Designing a nanobody against a DUF3144 protein

A phenylalanine projects from a helix near the start of the target, a DUF3144 domain-containing protein from Pseudoxanthomonas winnipegensis. Around it, a loop and neighbouring helices offer a mix of nonpolar and charged side chains to the binder, a nanobody of 116 residues.

Target sequence: MADDTQAPPSIDAPLDPQFFDVVNKFVQLANRQGGIHGSKRTSFAALYGVARYNAHVYLTVEPSPAESRQGFLDYMTGLYRRMLNEHLDILGAERGVDVGASELAAAYAAAQQAEQASRDSQPE

Starting nanobody: QVQLQESGGGLVQAGGSLRLSCVASGRPVSNLATVWFRQAPGKERKFVAAILPTMIFYAESVKGRFTISRDNAKNTVHLQMNSLKPEDTAVYYCHSYDLTTLKHYWGKGTQVTVSS

Predicted starting complex, target first:
Amino acid sequence: MADDTQAPPSIDAPLDPQFFDVVNKFVQLANRQGGIHGSKRTSFAALYGVARYNAHVYLTVEPSPAESRQGFLDYMTGLYRRMLNEHLDILGAERGVDVGASELAAAYAAAQQAEQASRDSQPE
Amino acid sequence: QVQLQESGGGLVQAGGSLRLSCVASGRPVSNLATVWFRQAPGKERKFVAAILPTMIFYAESVKGRFTISRDNAKNTVHLQMNSLKPEDTAVYYCHSYDLTTLKHYWGKGTQVTVSS
């Protein structure tokens, strides 16, 4: 069985300022296209284009594409769902809009408990 | 207009621990992706760890030794550095990206020196 060191290529490359500049370029492009073509049509087009790009990258870097297929699909769809949940929570709070219960309550709690454990390991 | 201030750097012997803090003002840390980088003299800046609202990432060289965390009450991100090695010697910078305004913010860095 493959172990964690043999997992499919991931997107946890270094998160540096240039990474977030690239994020901004995607958001800016979507906003411009949304102004021209409508936001719902642009949202679908963005998802379709990104799916094509990620499939291309997978086929470029994955040495065992048939065996890794399901793991890749599960990873990518789970990651996107998590990121969409984060942005709903953040934007809802920023705008004062009730977006319903977050699916990420456990993840927020885990981050909070990691801080408490780190604090408790310090003198004083 | 977010301001970031790092603290907690210093001189420590190998095997020791340090706890870095990055205090944000102007925006809640829960709205930020906060990233620690380090830069040794004459070297490129290297990723250390990142904390997003629900996701945490580590460089392989620090995994298991460093822990990044967020204290929302103090509007602070911490980097707990255990089992320090001389190769961890660097200036450590915090960087934040605001997930709602899409703007970047930087701290001025804090020196960490690990002696043999």

Numbering is sequential along each chain and follows no antibody scheme. At the outset, the binder's CDR1 and CDR3 meet that phenylalanine, Phe20, while CDR2 lies against target Arg82 and Glu86. All structures are computed, and every change in binding reflects a model's assessment of the interface rather than a measurement. Each variant adds mutations to the template, meaning the best binder so far, and is compared with it.

1. Does Ser30Thr compromise binding? No, predicted binding is intact, and the template stays as it is. Either side chain at this CDR1 position only grazes target Ile90, so the added methyl group seems to have little to act on.

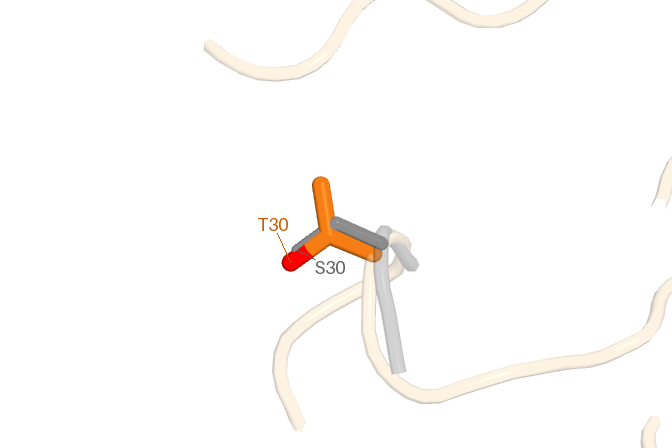
Ser30Thr, with the old side chain gray and the new one orange; target residues, blue in close-ups, are too distant to appear. Throughout, dashed lines are the polar contacts of just the one model drawn; the text goes by what most predictions agree on, which may be fewer bonds.

2. Compared with the template, does the Ala33Met version bind better? No, predicted binding declines, and alanine stays. Ala33 in CDR1 sits against target Phe20, whereas the methionine variant cannot be placed reliably on the target. A long side chain probably lacks room beside the ring.

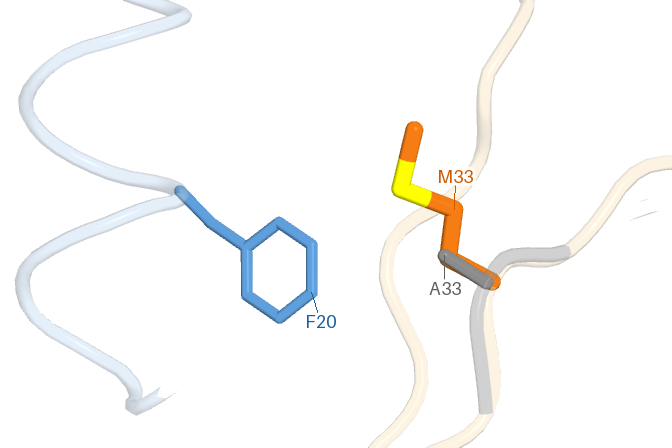
Ala33Met beside target Phe20.

3. What happens when the binder carries His95Tyr? Binding is predicted to improve, and this variant becomes the template. Both rings at this CDR3 position rest on target Pro17 and Phe20, and elsewhere binder Phe57 gains contact with target Ile11. The larger ring may cover the nonpolar patch better, though its unchanged partners leave the cause uncertain.

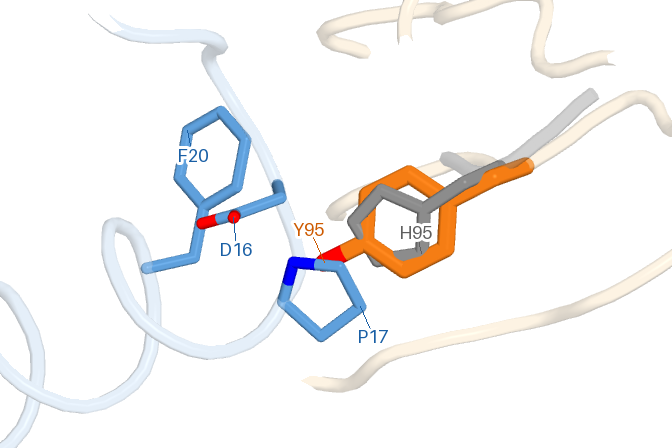
His95Tyr with target Asp16, Pro17 and Phe20.

4. Is the variant with Asn31Lys and Thr54Phe an improvement? No, it is a large predicted step backward, and both mutations are dropped. In the template, Asn31 in CDR1 touches target Ile90, while Thr54 in CDR2 hydrogen-bonds to target Arg82 and Glu86 and lies against Leu104, Ala107 and Tyr108. The variant has no dependable modelled arrangement. Losing the threonine hydroxyl may matter, but either mutation could be responsible.

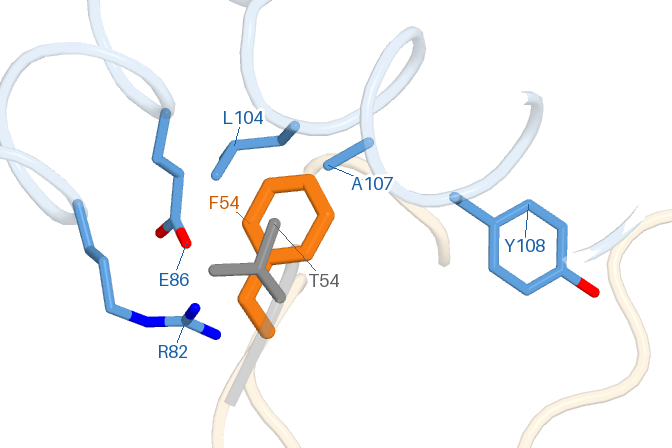
Thr54Phe with target Arg82, Glu86, Leu104, Ala107 and Tyr108.

5. Do Leu52Phe and Thr54Tyr together compromise binding? They do not; they greatly strengthen predicted binding, and both CDR2 mutations enter the template. Leu52 hardly reaches target Leu15, but Phe52 meets Leu15, Phe20 and Glu86. Tyr54 gives up threonine's hydrogen bonds to target Arg82, keeps a backbone bond to Glu86 and adds a bond to Asp89, while lying along Asn85, Leu104, Ala105 and Tyr108. The binder also shifts, and its framework Arg19 loses its links to target Glu115 and Ser118. Both rings plausibly fill spare space, though their contributions cannot be separated here.

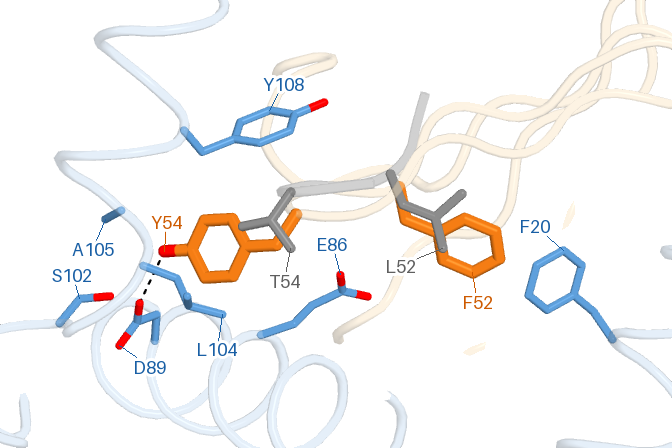
Thr54Tyr and Leu52Phe among target Phe20, Glu86, Asp89, Leu104 and Tyr108.

6. Does the Tyr54Val version bind better than the template? No, predicted binding declines, so tyrosine remains. Valine touches target Leu104, Ala107 and Tyr108 but loses the hydrogen bonds to Glu86 and Asp89, and binder Leu99 parts from target Glu86 and His87. Nonpolar contact alone appears to be a poor substitute for tyrosine's reach and hydroxyl.

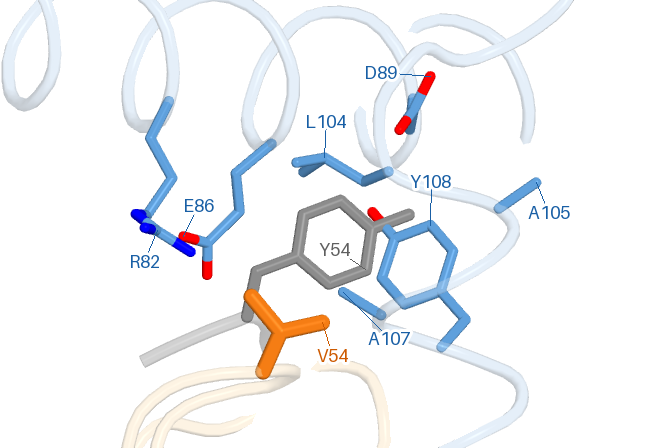
Tyr54Val with target Glu86, Asp89, Leu104, Ala107 and Tyr108.

7. What happens to binding with Met55Leu and Leu102Asn? It is expected to deteriorate sharply, and neither is kept. In CDR2, Leu55 retains methionine's contacts with target Arg82 and Met83 and adds Leu79. In CDR3, Asn102 loses leucine's backbone hydrogen bond to target Asn24, and binder Tyr97 no longer rests against that residue. Loosening around Asn24 may contribute, but neither mutation is tested alone.

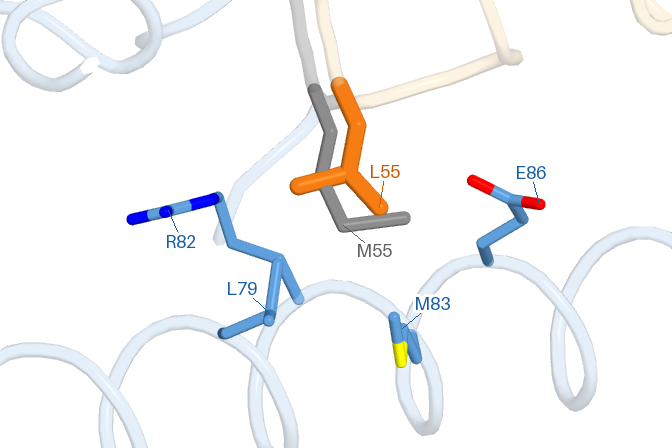
Met55Leu with target Leu79, Arg82, Met83 and Glu86.

8. Is the variant with Asn31His and Phe57Tyr an improvement? No, it is predicted to be on par, and the template stands. Where Asn31 now only brushes target Ile90, His31 lies against it and hydrogen-bonds to Glu94. Position 57 in CDR2 trades a faint contact with target Leu79 for a firmer one with Ile11. Losses may offset these gains, as binder Tyr54 leaves target Asn85 and binder Met55 leaves target Arg82.

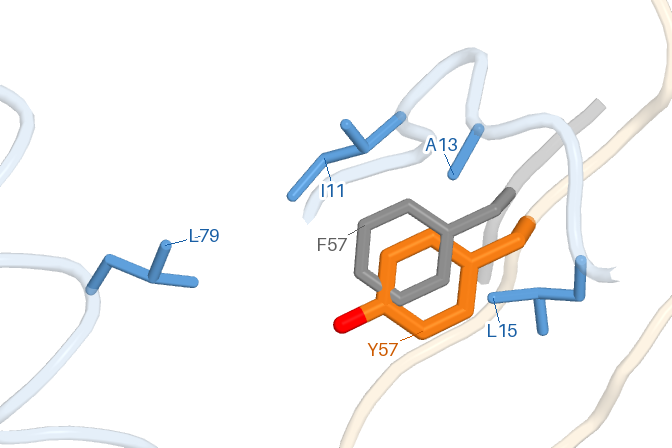
Phe57Tyr with target Ile11, Ala13, Leu15 and Leu79.

9. Do Asn31Phe, Tyr95His and His104Gln compromise binding? No, they strengthen it in the prediction, and all three join the template. Phe31 spreads over target Ile90, Ala93 and Glu94, a helical surface that asparagine scarcely reaches. Position 95 returns to histidine and still touches target Phe20. Gln104 in CDR3 preserves the hydrogen bond to target Asp21 and gains contact with Phe20, as does binder Val35. Fuller coverage of both patches may explain the gain, but no single mutation can claim it.

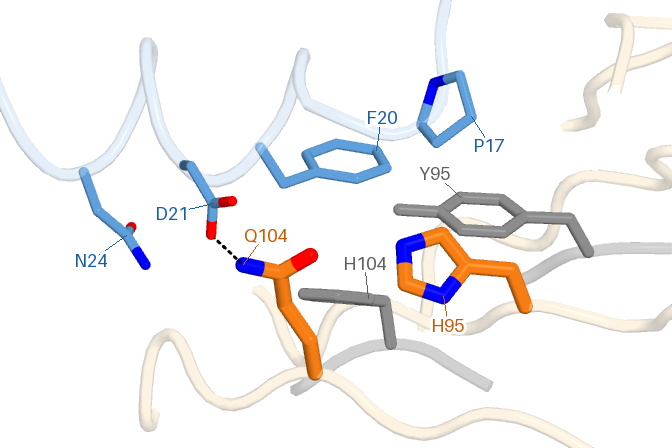
His104Gln and Tyr95His with target Pro17, Phe20, Asp21 and Asn24.

10. Does the version with Arg27Asn, Tyr54Pro and Thr100Tyr improve on the template? No, predicted binding declines steeply, and the set is discarded. In the template, Arg27 in CDR1 forms a salt bridge with target Glu94, Thr100 in CDR3 touches target Leu91 and Glu94, and Tyr54 hydrogen-bonds to target Arg82, Glu86, Asp89 and Ser102. No trustworthy complex emerges for the variant. The lost charge, proline's constrained backbone or the added bulk at position 100 could each contribute.

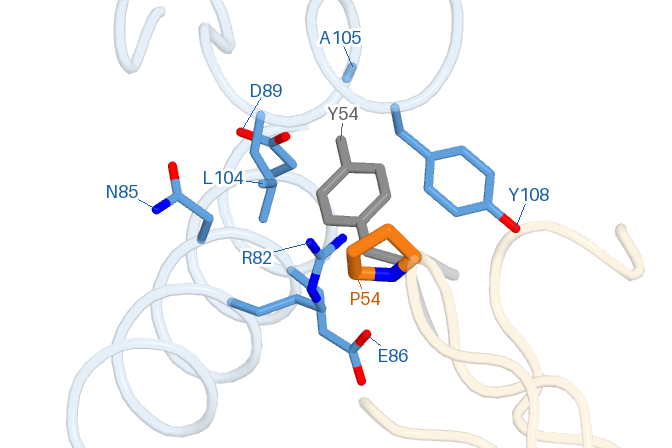
Tyr54Pro, laid onto the template's pose, with target Arg82, Glu86, Asp89 and Leu104.

11. What happens when the binder carries Phe52Ser? Modelled binding deteriorates greatly, and phenylalanine stays. Serine gains a hydrogen bond to target Glu86 but gives up the ring's contacts with Leu15 and Phe20. Since this is the only mutation, it suggests that covering those nonpolar residues is worth much more than the new polar bond.

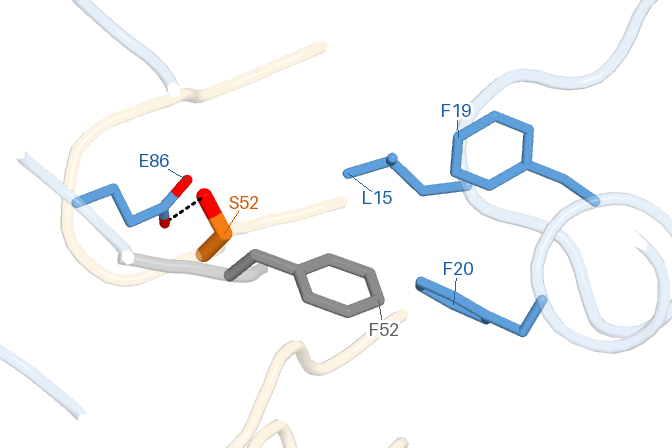
Phe52Ser with target Leu15, Phe19, Phe20 and Glu86.

12. Is the variant with Thr34Asn and Thr100Ser an improvement? No, its computed binding is on par, and neither mutation is adopted. Position 34 in CDR1 has no lasting contact with the target in either form. Ser100 keeps threonine's contact with target Glu94 and loses the one with Leu91, apparently at little cost.

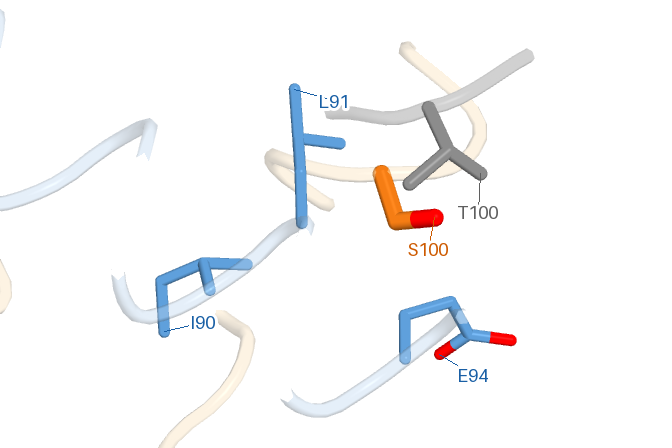
Thr100Ser with target Ile90, Leu91 and Glu94.

13. Does Ser30Thr compromise binding in the present template? No, binding is predicted to remain intact, and serine is retained. Even with phenylalanine next door at binder position 31, both serine and threonine merely skim target Ile90.

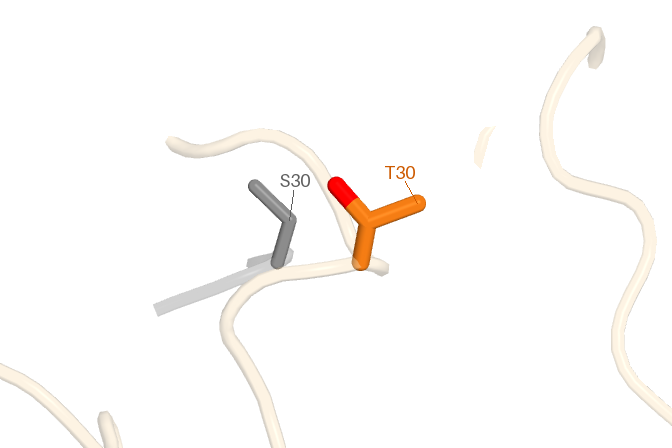
Ser30Thr, with no target residue near enough to be drawn.

14. Does the version with Phe52Met, Tyr54Asp and Thr100Lys bind better? No, predicted binding falls a long way, and the template is unchanged. The model finds no convincing placement, so only the old contacts offer clues. The mutations remove one ring from target Leu15 and Phe20 and another from Glu86 and Asp89, and replace the threonine beside target Leu91 and Glu94. Binder Asp54 might be repelled by its acidic neighbours on the target, but its effect is not isolated.

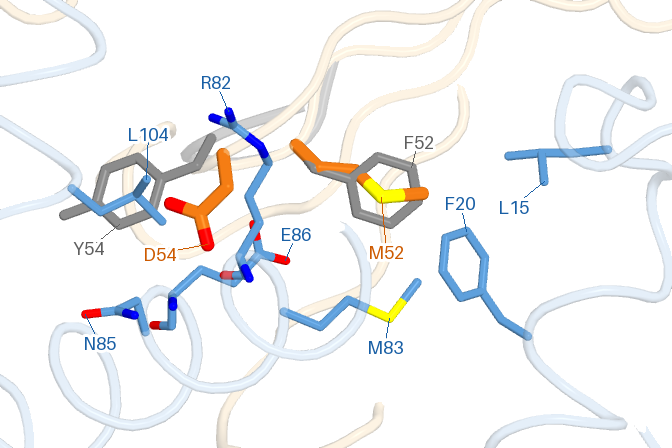
Tyr54Asp and Phe52Met, laid onto the template's pose, with target Leu15, Phe20, Arg82 and Glu86.

15. What happens with Thr34Asn alone? Binding is expected to stay level, and threonine remains. Neither side chain engages the target consistently. Binder Leu99 loses its contact with target His87, with no evident penalty.

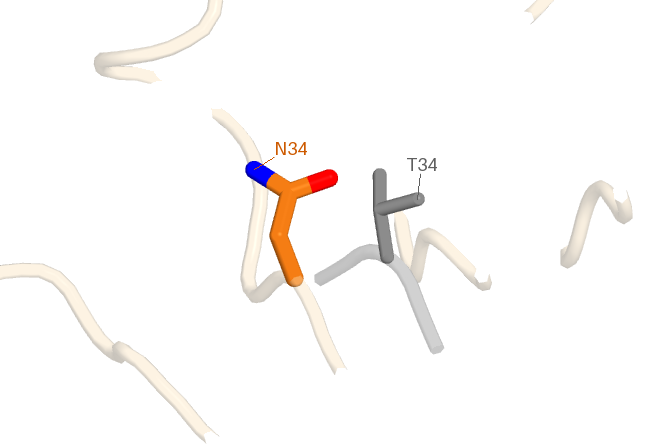
Thr34Asn, with no target residue close enough to show.

16. Is the variant with Ser30Thr, Tyr54His and Leu99Phe an improvement? No, it is a predicted step backward and is set aside. Thr30 loses serine's faint touch on target Ile90. His54 still hydrogen-bonds to target Glu86 and Asp89 but lacks tyrosine's links to Arg82, Asn85 and Ser102. Phe99 in CDR3 keeps target His87 and Ile90 but loses Glu86. Since Ser30Thr alone is neutral, the other two are the likelier causes.

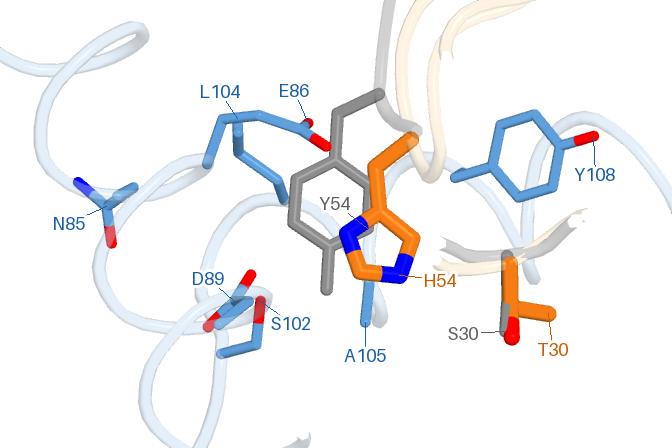
Tyr54His and Ser30Thr, with target Asn85, Glu86, Asp89 and Ser102.

17. Do Tyr54Asn, Tyr97Phe and Thr100Ile compromise binding? Yes, predicted binding is compromised, and none is carried forward. Asn54 retains backbone hydrogen bonds to target Arg82 and Glu86 but no longer reaches Asp89 or Ser102. Phe97 in CDR3 still lies against target Phe20 and Asn24 but, lacking a hydroxyl, loses the bond to Asn24. Ile100 adds contact with target Ile90. The polar losses plausibly outweigh that gain, though their shares are unknown.

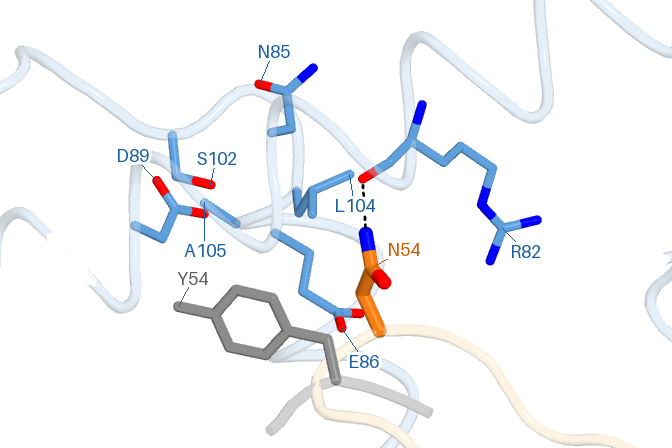
Tyr54Asn with target Arg82, Glu86, Asp89, Ser102 and Leu104.

18. Compared with the template, does the Phe52Val version bind better? No, predicted binding declines, and phenylalanine is kept. Valine touches target Glu86 instead of Leu15 and Phe20, and binder Met55 and Leu99 also lose contacts. Although nonpolar, valine seems too short to do the ring's job.

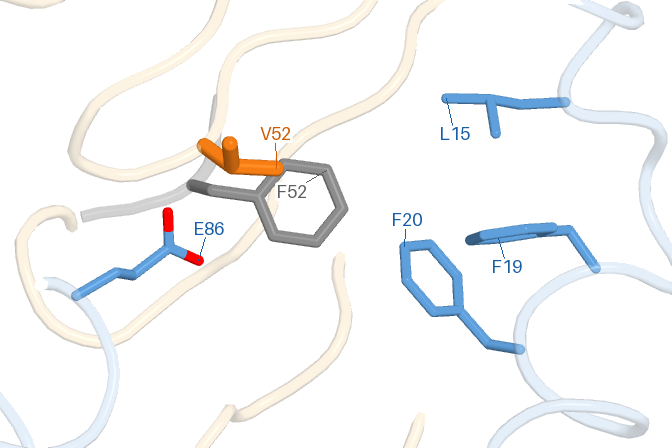
Phe52Val with target Leu15, Phe19, Phe20 and Glu86.

The best design overall is variant 9, which is predicted to bind far better than the starting nanobody and has a confidently modelled interface. It carries Asn31Phe, Leu52Phe, Thr54Tyr and His104Gln, with position 95 back at its original histidine.

Final nanobody: QVQLQESGGGLVQAGGSLRLSCVASGRPVSFLATVWFRQAPGKERKFVAAIFPYMIFYAESVKGRFTISRDNAKNTVHLQMNSLKPEDTAVYYCHSYDLTTLKQYWGKGTQVTVSS

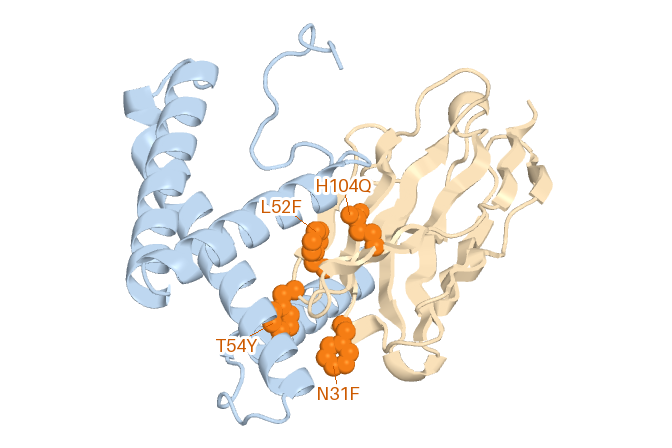
The final complex, with the target pale blue, the binder pale orange and the side chains that differ from the start as orange spheres.

The predictions favor a binder with two aromatic residues in CDR2. Phenylalanine at position 52 covers target Leu15 and Phe20. Tyrosine at 54 lays its ring against target Glu86 and Leu104 while hydrogen-bonding to Asp89 and Ser102. These preferences have the firmest support, because single mutations to smaller residues at either position weaken predicted binding.

Around target Phe20, the favored design has a small Ala33, a ring at 95, and Tyr97 and Gln104, which also bond to target Asn24 and Asp21 respectively. Along the target helix from Glu86 to Glu94, the binder supplies nonpolar Phe31 and Leu99 and a positively charged Arg27. Apart from positions 33 and 95, the evidence for these choices comes from combined mutations and is less certain. Binder positions 30 and 34 tolerate the modest changes tried, as does 100 with serine.

The predictions argue against methionine at binder position 33 and against shrinking either of those CDR2 rings. More tentatively, they disfavor proline or a negative charge at 54 and the loss of hydrogen bonds to target Asn24.